# Shaping a nanobody against a bacterial methyltransferase

The target was a bacterial class I SAM-dependent methyltransferase, and the binder was a 112-residue nanobody. Every structure and binding outcome described here was computed, not measured.

Target sequence: MQEVIVDLERAKFFDELSGRWDNNGPSPEADVVLTFLRKLNIDSNKNVLDVGTGTGMLVPHIFSFHPARLIAMDLSACMLGKFREKHSSRFSAKLEILQGDVHSLNLPDATVDIAICNGVYPHFYDKLLALSQLRRVLKKGGILAVNHFAGREFVNSIHGSSSHDLIRRDLLDPAMMVSETIAGCGFHVQEWRDDATEYYLIAEKI

Starting design: EVQLVESGGGLVQAGGSLRLSCVASGISDNLDVAAWYRQPPGNERDWVATIPGDGTNPADSVKGRFTVSRDNAKNTLYLQMNSLEPEDTATYYCWDYSRHIWGQGTLVTVSS

This is the structural model for those sequences.
Amino acid sequence: MQEVIVDLERAKFFDELSGRWDNNGPSPEADVVLTFLRKLNIDSNKNVLDVGTGTGMLVPHIFSFHPARLIAMDLSACMLGKFREKHSSRFSAKLEILQGDVHSLNLPDATVDIAICNGVYPHFYDKLLALSQLRRVLKKGGILAVNHFAGREFVNSIHGSSSHDLIRRDLLDPAMMVSETIAGCGFHVQEWRDDATEYYLIAEKI
Amino acid sequence: EVQLVESGGGLVQAGGSLRLSCVASGISDNLDVAAWYRQPPGNERDWVATIPGDGTNPADSVKGRFTVSRDNAKNTLYLQMNSLEPEDTATYYCWDYSRHIWGQGTLVTVSS
């Protein structure tokens, strides 16, 4: 695949944000993260894709389940620069770092058991295209997870207060509507939640 | 042990004002990101406003009437509520994003 980055404007925004991400950005504590990850059945037989990894907040938590492999992907080269500083030497044998765009994944068909979209789904400018790419790289019976570590209105208040026009429009839809979209793309939605402080969907590739 | 304690609730007449406080204890830093929620009697908790952001973006129902702020020296977050209406009657909660913990809540009753 020659085309790596399709959404250059969001890539530029997250490149600029990366300078402050780990110093001033909020991050959930381990108990919060692990409670979510336990739903995904990560184990030594699983290849995991972390979509929109940023500086790799999920990475040490995913590795605590001892996956076979972790592919950490982000649109932003600057985010991945900081990611490498934090994680590369510690997890190098099983960690692959990929700069890429979910709308055009440079990964083979049916190589991933679990794809995690944490804090990234509203930023997909073409959700049907992104979901088709995720379905393509997932194995049959593979799991797609969409998650935010906060409720929908909280997330939308953060995006809606952004100084950047595109980010202000990146609003999270009600999980019921997102579940219908995911189901229409060849998934069986196993579970979703959309309450005051939690937002997630877990779906299986058919 | 980290705790959030809300205070400042009470009975107020419609058109009045109250300032709620949320004090965080048991941490060495200030809270980075928190939010105010409220639970009207017999209803679910609703989001009210998030703090901090580059600015406040409160819920539409309270926009222009409620303002959030913080005092880092006191490790305290505030909700200033003006032009209160009976529909604002609820228990108000502070929520910490990083720890996913709630305070105990403070009751606000707005009489007509």
């Amino acid at each position: 695949m020659q085309e790596v980055i399709v959404d250059l404007e969001r890539a530029k925004f997250f490149d600029e944000l990366s300078g402050r991400w780990d110093n001033n950005g909020p991050s959930p504590e381990a108990d919060v993260v692990l409670t979510f990850l336990r739903k995904l059945n990560i184990d030594s037989n699983k290849n995991v894709l972390d979509v929109g990894t940023g500086t790799g907040m999920l990475v040490p938590h995913i590795f605590s389940f001892h996956p076979a492999r972790l592919i950490a992907m982000d649109l932003s080269a600057c985010m991945l620069g900081k990611f490498r500083e934090k994680h590369s030497s510690r997890f190098s044998a099983k960690l692959e770092i990929l700069q890429g765009d979910v709308h055009s994944l440079n990964l083979p068909d049916a190589t991933v058991d679990i794809a995690i979209c944490n804090g990234v789904y509203p930023h997909f400018y073409d959700k049907l295209l992104a979901l088709s790419q995720l379905r393509r790289v997932l194995k049959k019976g593979g799991i797609l997870a969409v998650n935010h570590f906060a409720g929908r209105e909280f997330v939308n208040s953060i995006h809606g207060s952004s100084s950047h026009d595109l980010i202000r429009r990146d609003l999270l839809d009600p999980a019921m509507m997102v579940s219908e979209t995911i189901a229409g793309c060849g998934f069986h939605v196993q579970e979703w939640r959309d309450d005051a402080t939690e937002y997630y969907l877990i779906a299986e590739k058919i | 042990e980290v705790q959030l304690v809300e205070s400042g609730g009470g009975l107020v007449q419609a058109g009045g004002s109250l300032r709620l406080s949320c004090v965080a204890s048991g941490i060495s830093d200030n809270l980075d990101v928190a939010a105010w929620y409220r639970q009207p009697p017999g209803n679910e908790r609703d989001w009210v406003a998030t703090i901090p952001g580059d600015g406040t973006n409160p819920a539409d129902s309270v926009k222009g009437r409620f303002t959030v702020s913080r005092d880092n020296a006191k490790n305290t977050l505030y909700l200033q509520m003006n032009s209160l209406e009976p529909e604002d009657t609820a228990t108000y909660y502070c929520w910490d994003y990083s720890r996913h913990i709630w305070g105990q809540g403070t009751l606000v009753t707005v009489s007509s």

Residues are numbered sequentially along each chain, not by an antibody scheme. The starting design sat against a target helix bearing E153, F154 and S157, and against neighboring loops. Binder V33, A35, W47, T50, W95 and Y97 surrounded target F154. The binder's CDR3 also reached the target's P26–E29 loop and F149, while its framework residues Y37 and W102 met target A196 and T197, respectively.

Each trial changed binder residues in the baseline, the best design up to that point.

## Trial 1: Y97N and R99K

Both changes lay in CDR3. Y97 rested against target P26, P28, F149, A150 and F154, and R99 formed a salt bridge with target E29. For this binder, the pair was predicted to hinder binding severely. No reliable pose emerged. Asparagine gave up an aromatic surface and lysine altered the charged group, but this trial alone could not separate their effects.

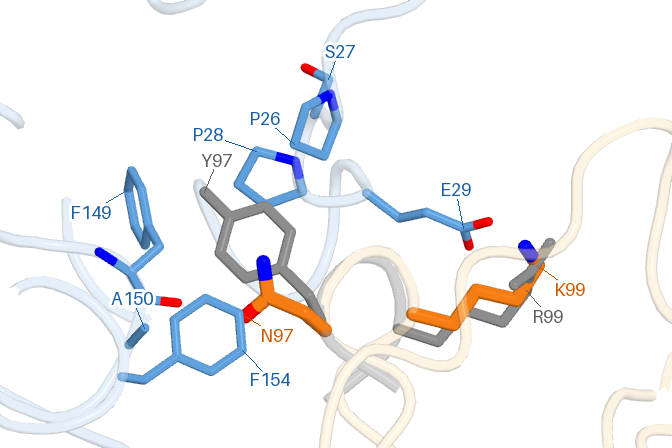
Y97N and R99K overlaid on the baseline pose near target P26–E29, F149 and F154, with old side chains gray, new ones orange and target residues blue. Each close-up shows one of several predicted models, with close polar atoms joined by dashes; the text counts only contacts that most of the models share.

## Trial 2: G55N and N57D

In CDR2, G55 grazed target S161, and N57 lay at the fringe of target S157, G160 and S161. With both changes applied, predicted binding was greatly reduced, and the binder found no convincing placement. Such faint contacts explained little, although losing glycine's flexibility or adding a negative charge may have mattered.

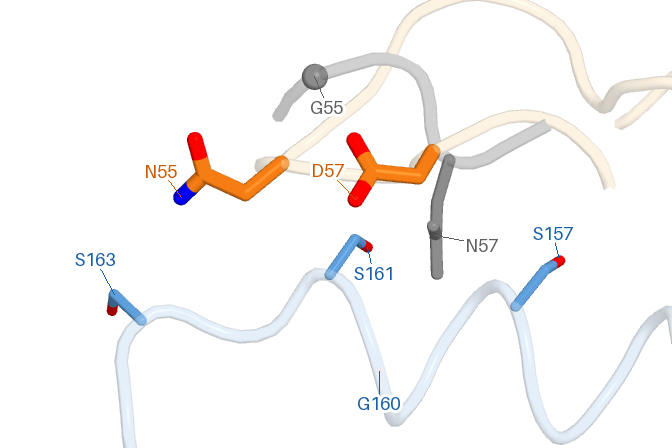
G55N and N57D overlaid on the baseline pose beside target S157, G160, S161 and S163.

## Trial 3: Y97I

This change replaced the CDR3 ring lying among target P26, P28, F149, A150 and F154. What it produced was much weaker predicted binding. The binder adopted a different pose, with I97 against target C185. Hydrophobicity alone seemed insufficient, perhaps because a short, branched side chain could not span the original patch.

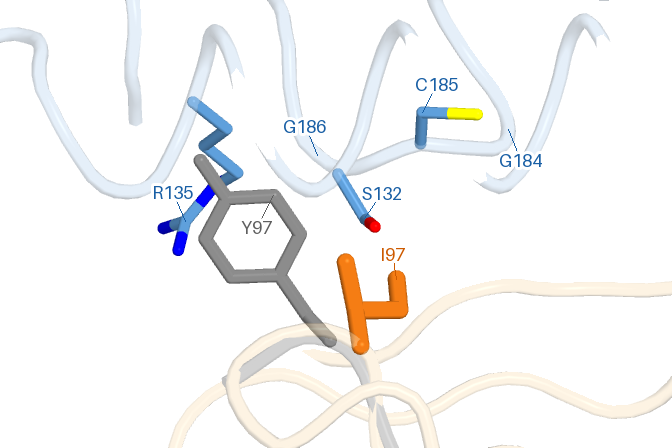
Y97I near target S132, R135 and G184–G186, with the baseline binder overlaid on the variant's pose.

## Trial 4: G55Y

Tyrosine replaced the CDR2 glycine that skimmed target S161. G55Y was predicted to impair binding badly, and the model gave no dependable pose. Together with trial 2, this suggested that the loop needed glycine's small size or backbone freedom.

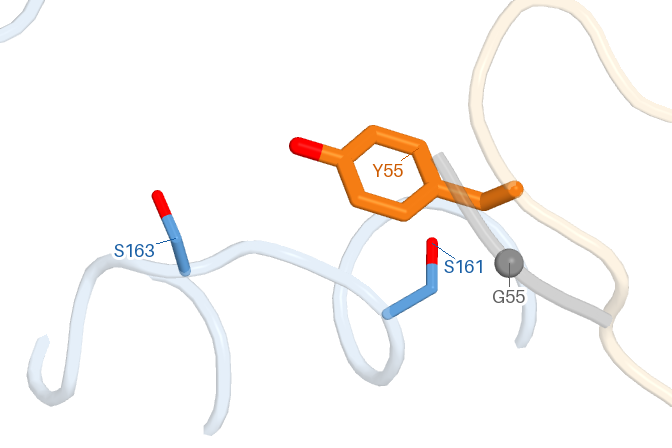
G55Y overlaid on the baseline pose near target S161 and S163.

## Trial 5: R99K

Lysine alone replaced the CDR3 arginine paired with target E29. For this binder, R99K was predicted to hinder binding sharply, leaving its placement unresolved. Positive charge was evidently not enough. Arginine's longer reach and flat guanidinium group, which can hydrogen-bond to both oxygens of a carboxylate, may have been needed.

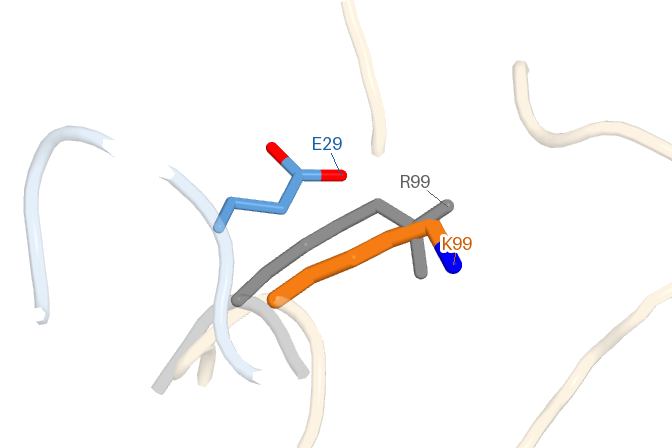
R99K overlaid on the baseline pose beside target E29.

## Trial 6: R99Y

The same partner of target E29 became tyrosine. With R99Y applied, modelled binding was far weaker, and no trustworthy complex was obtained. A neutral ring could not form the salt bridge, which again pointed to a specific need for arginine.

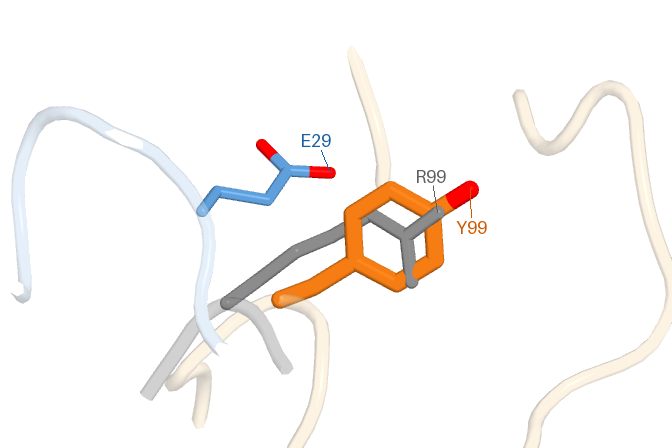
R99Y overlaid on the baseline pose beside target E29.

## Trial 7: Y97T

Threonine replaced the CDR3 tyrosine bridging target P26 and P28 to F149, A150 and F154. The predicted result was much weaker binding, without a settled pose. Threonine kept a hydroxyl group, but probably left most of this nonpolar patch uncovered.

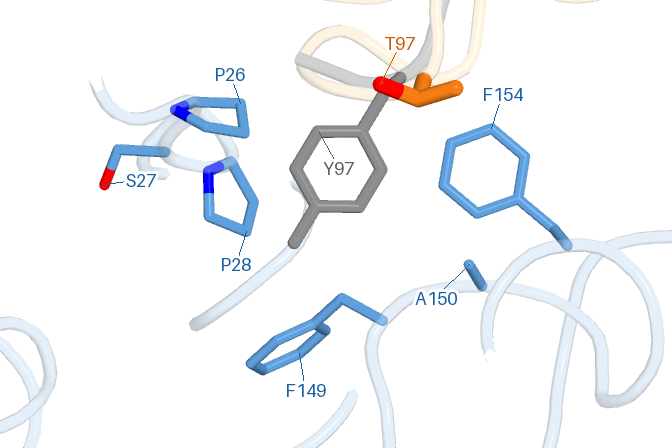
Y97T overlaid on the baseline pose among target P26–P28, F149, A150 and F154.

## Trial 8: S98A

In CDR3, S98 hydrogen-bonded to the backbone of target S27 and made a backbone-to-backbone bond with target E29. S98A was predicted to improve binding, and it entered the baseline. The S27 bond disappeared, the E29 bond remained, and binder T56 gained contact with target S161. The serine hydroxyl seemed dispensable, perhaps because its bond did not repay the cost of shedding water.

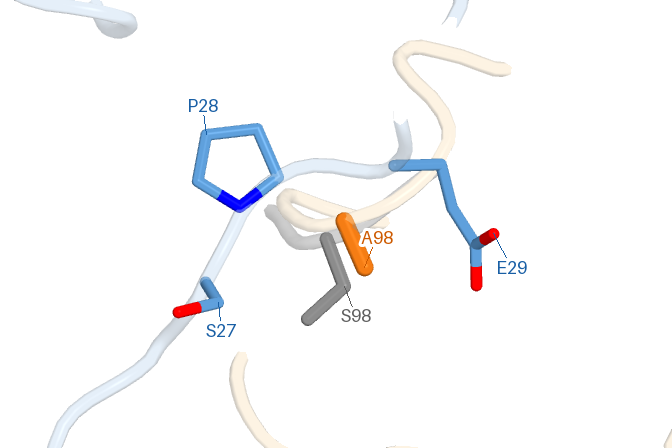
S98A beside target S27, P28 and E29.

## Trial 9: D29S and A98P

Binder D29, in CDR1, had no persistent target contact, while A98 held the backbone bond to target E29. For this binder, the pair was predicted to help binding, and both changes were carried forward. S29 remained out of contact. P98 kept the backbone bond and added contact with target P26. Proline may have stiffened CDR3 in a suitable shape, although removing the aspartate's charge could also have contributed.

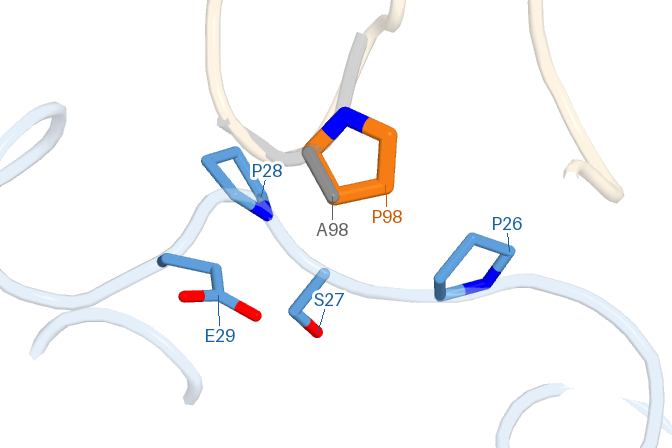
A98P beside target P26, S27, P28 and E29.

## Trial 10: T56S and W95L

T56 in CDR2 touched target S161, and W95 in CDR3 covered target A150, F154 and T197. With these changes applied, expected binding fell steeply, and no reliable pose remained. Losing the broad indole ring was a plausible cause, but neither change was tested alone.

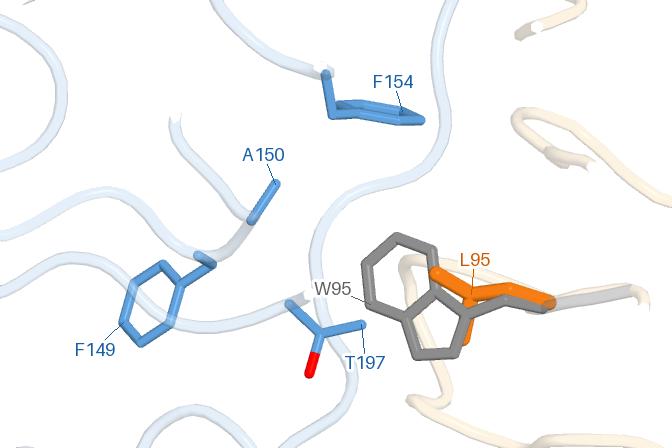
W95L overlaid on the baseline pose near target F149, A150, F154 and T197.

## Trial 11: D32N and T50Y

D32 in CDR1 lay against target P26, while T50 in CDR2 touched target F154 and hydrogen-bonded to target S157. What the pair produced was far weaker predicted binding, with the placement uncertain. Tyrosine may have crowded the target helix, though an effect of neutralizing D32 could not be excluded.

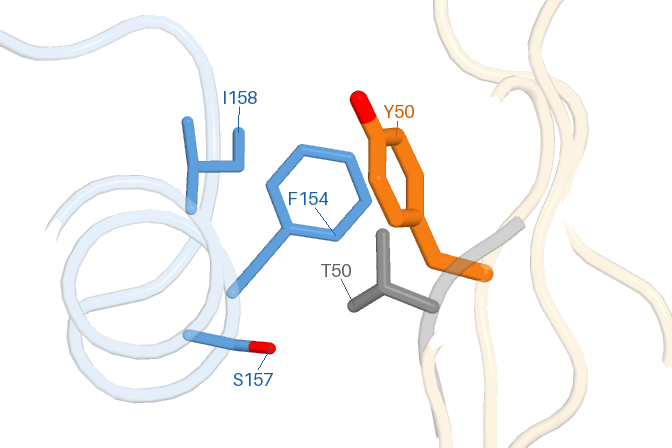
T50Y near target F154, S157 and I158.

## Trial 12: A34P and Y97H

A34 in CDR1 only brushed target F154, and Y97 in this baseline contacted target P28, F149, A150 and F154. Together, the changes were predicted to impair binding greatly. P34 made no lasting contact, and binder W47 lost touch with target F154. H97 still met target P28 and F154 and gained a hydrogen bond to the F149 backbone, but no longer lay against F149 or A150. The smaller ring may have filled the site poorly, or proline may have distorted the binder's backbone.

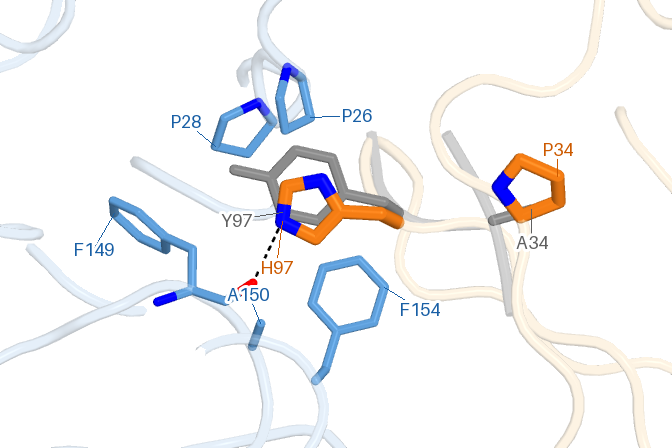
A34P and Y97H near target P26, P28, F149, A150 and F154.

## Trial 13: H100R

H100 in CDR3 nestled against target V32 and F149 and hydrogen-bonded to the F149 backbone. For this binder, H100R was predicted to hinder binding strongly. Yet R100 kept those interactions and added a salt bridge to target E198, so the contacts did not explain the loss. An extra ion pair was no guarantee of a better design.

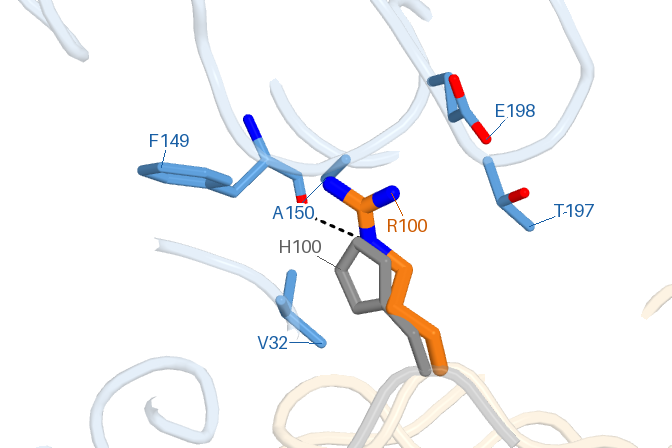
H100R among target V32, F149, A150, T197 and E198.

## Trial 14: T50H and Y97L

T50 in CDR2 engaged target F154 and S157, while Y97 in CDR3 covered target P28, F149, A150 and F154. With both replaced, computed binding was much reduced, and the model offered no credible pose. Either change could have been responsible, since each echoed an earlier setback: more bulk at position 50, or no ring at position 97.

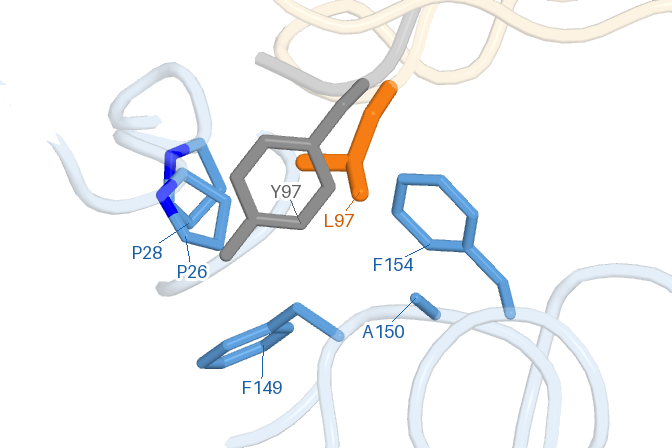
Y97L near target P26, P28, F149, A150 and F154.

## Trial 15: P52T and G53L

Neither of these CDR2 residues had made steady contact with the target. What the changes produced was tighter predicted binding, and both joined the baseline. T52 met target I158, and L53 reached target N24 and G25. Binder N57 settled against target S157 and hydrogen-bonded to its backbone, while binder D32 and W47 lost their contacts with target P26 and F154, respectively. The broader CDR2 footprint apparently outweighed those losses, though the credit belonged to the pair.

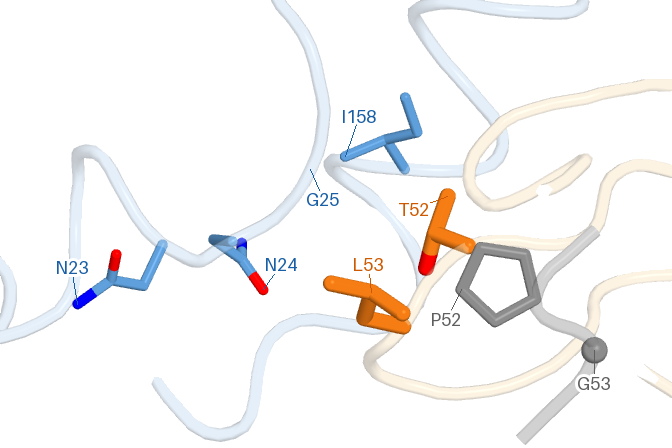
P52T and G53L near target N23–G25 and I158, with the baseline binder overlaid on the variant's pose.

## Trial 16: S28G

S28 in CDR1 had no persistent target contact. S28G made little or no difference to predicted binding, and the baseline was retained. Glycine also stayed clear of the target, consistent with a position outside the interface.

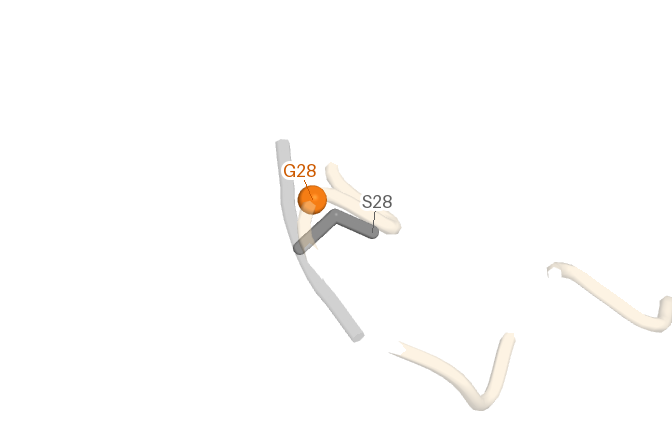
S28G, with no target residue close enough to be drawn.

## Trial 17: N57K and P98E

N57 in CDR2 touched target S157 and bonded to its backbone. P98 in CDR3 touched target P26 and shared a backbone bond with target E29. For this binder, the pair was predicted to hinder binding, so it was not adopted. K57 kept the contact but lost the hydrogen bond. E98 preserved proline's interactions, but brought its negative charge up against target E29. The missing bond, the repulsion or both may have caused the decline.

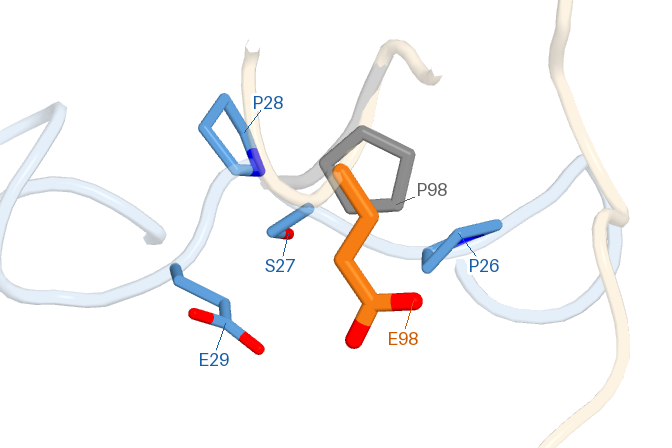
P98E beside target P26, S27, P28 and E29.

## The resulting design

The best design came from trial 15 and differed from the start by D29S, P52T, G53L and S98P. Its interface was modelled with confidence, and its predicted binding was far better than the starting design's.

Final design: EVQLVESGGGLVQAGGSLRLSCVASGISSNLDVAAWYRQPPGNERDWVATITLDGTNPADSVKGRFTVSRDNAKNTLYLQMNSLEPEDTATYYCWDYPRHIWGQGTLVTVSS

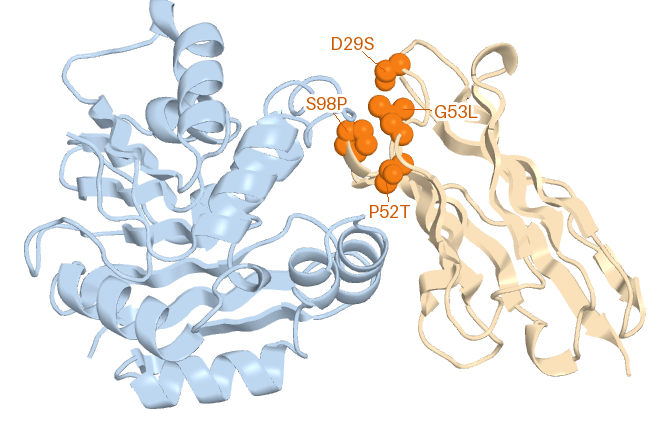
The whole final complex, with the target pale blue, the binder pale orange and the side chains that differ from the start as orange spheres.

## What the predictions favored

The predictions favored a largely nonpolar cradle for target F154, formed by binder V33, A35, T50, W95 and Y97. Position 97 appeared to need a broad aromatic ring, since every replacement fared badly, alone or paired. Position 99 called for arginine opposite target E29, and position 100 for histidine rather than arginine beside target V32 and F149. Paired changes gave weaker support for keeping tryptophan at 95 and a small hydrogen-bonding residue at 50.

Gains came around this core. Position 98 suited a small nonpolar residue, alanine or proline, that preserved the backbone bond to target E29. In CDR2, T52 and L53 together extended the interface, with N57 bonding to the target helix.

The predictions argued against shrinking the central aromatic residues, treating lysine as a stand-in for R99, adding bulk at G55 and, more tentatively, placing an acidic side chain beside target E29.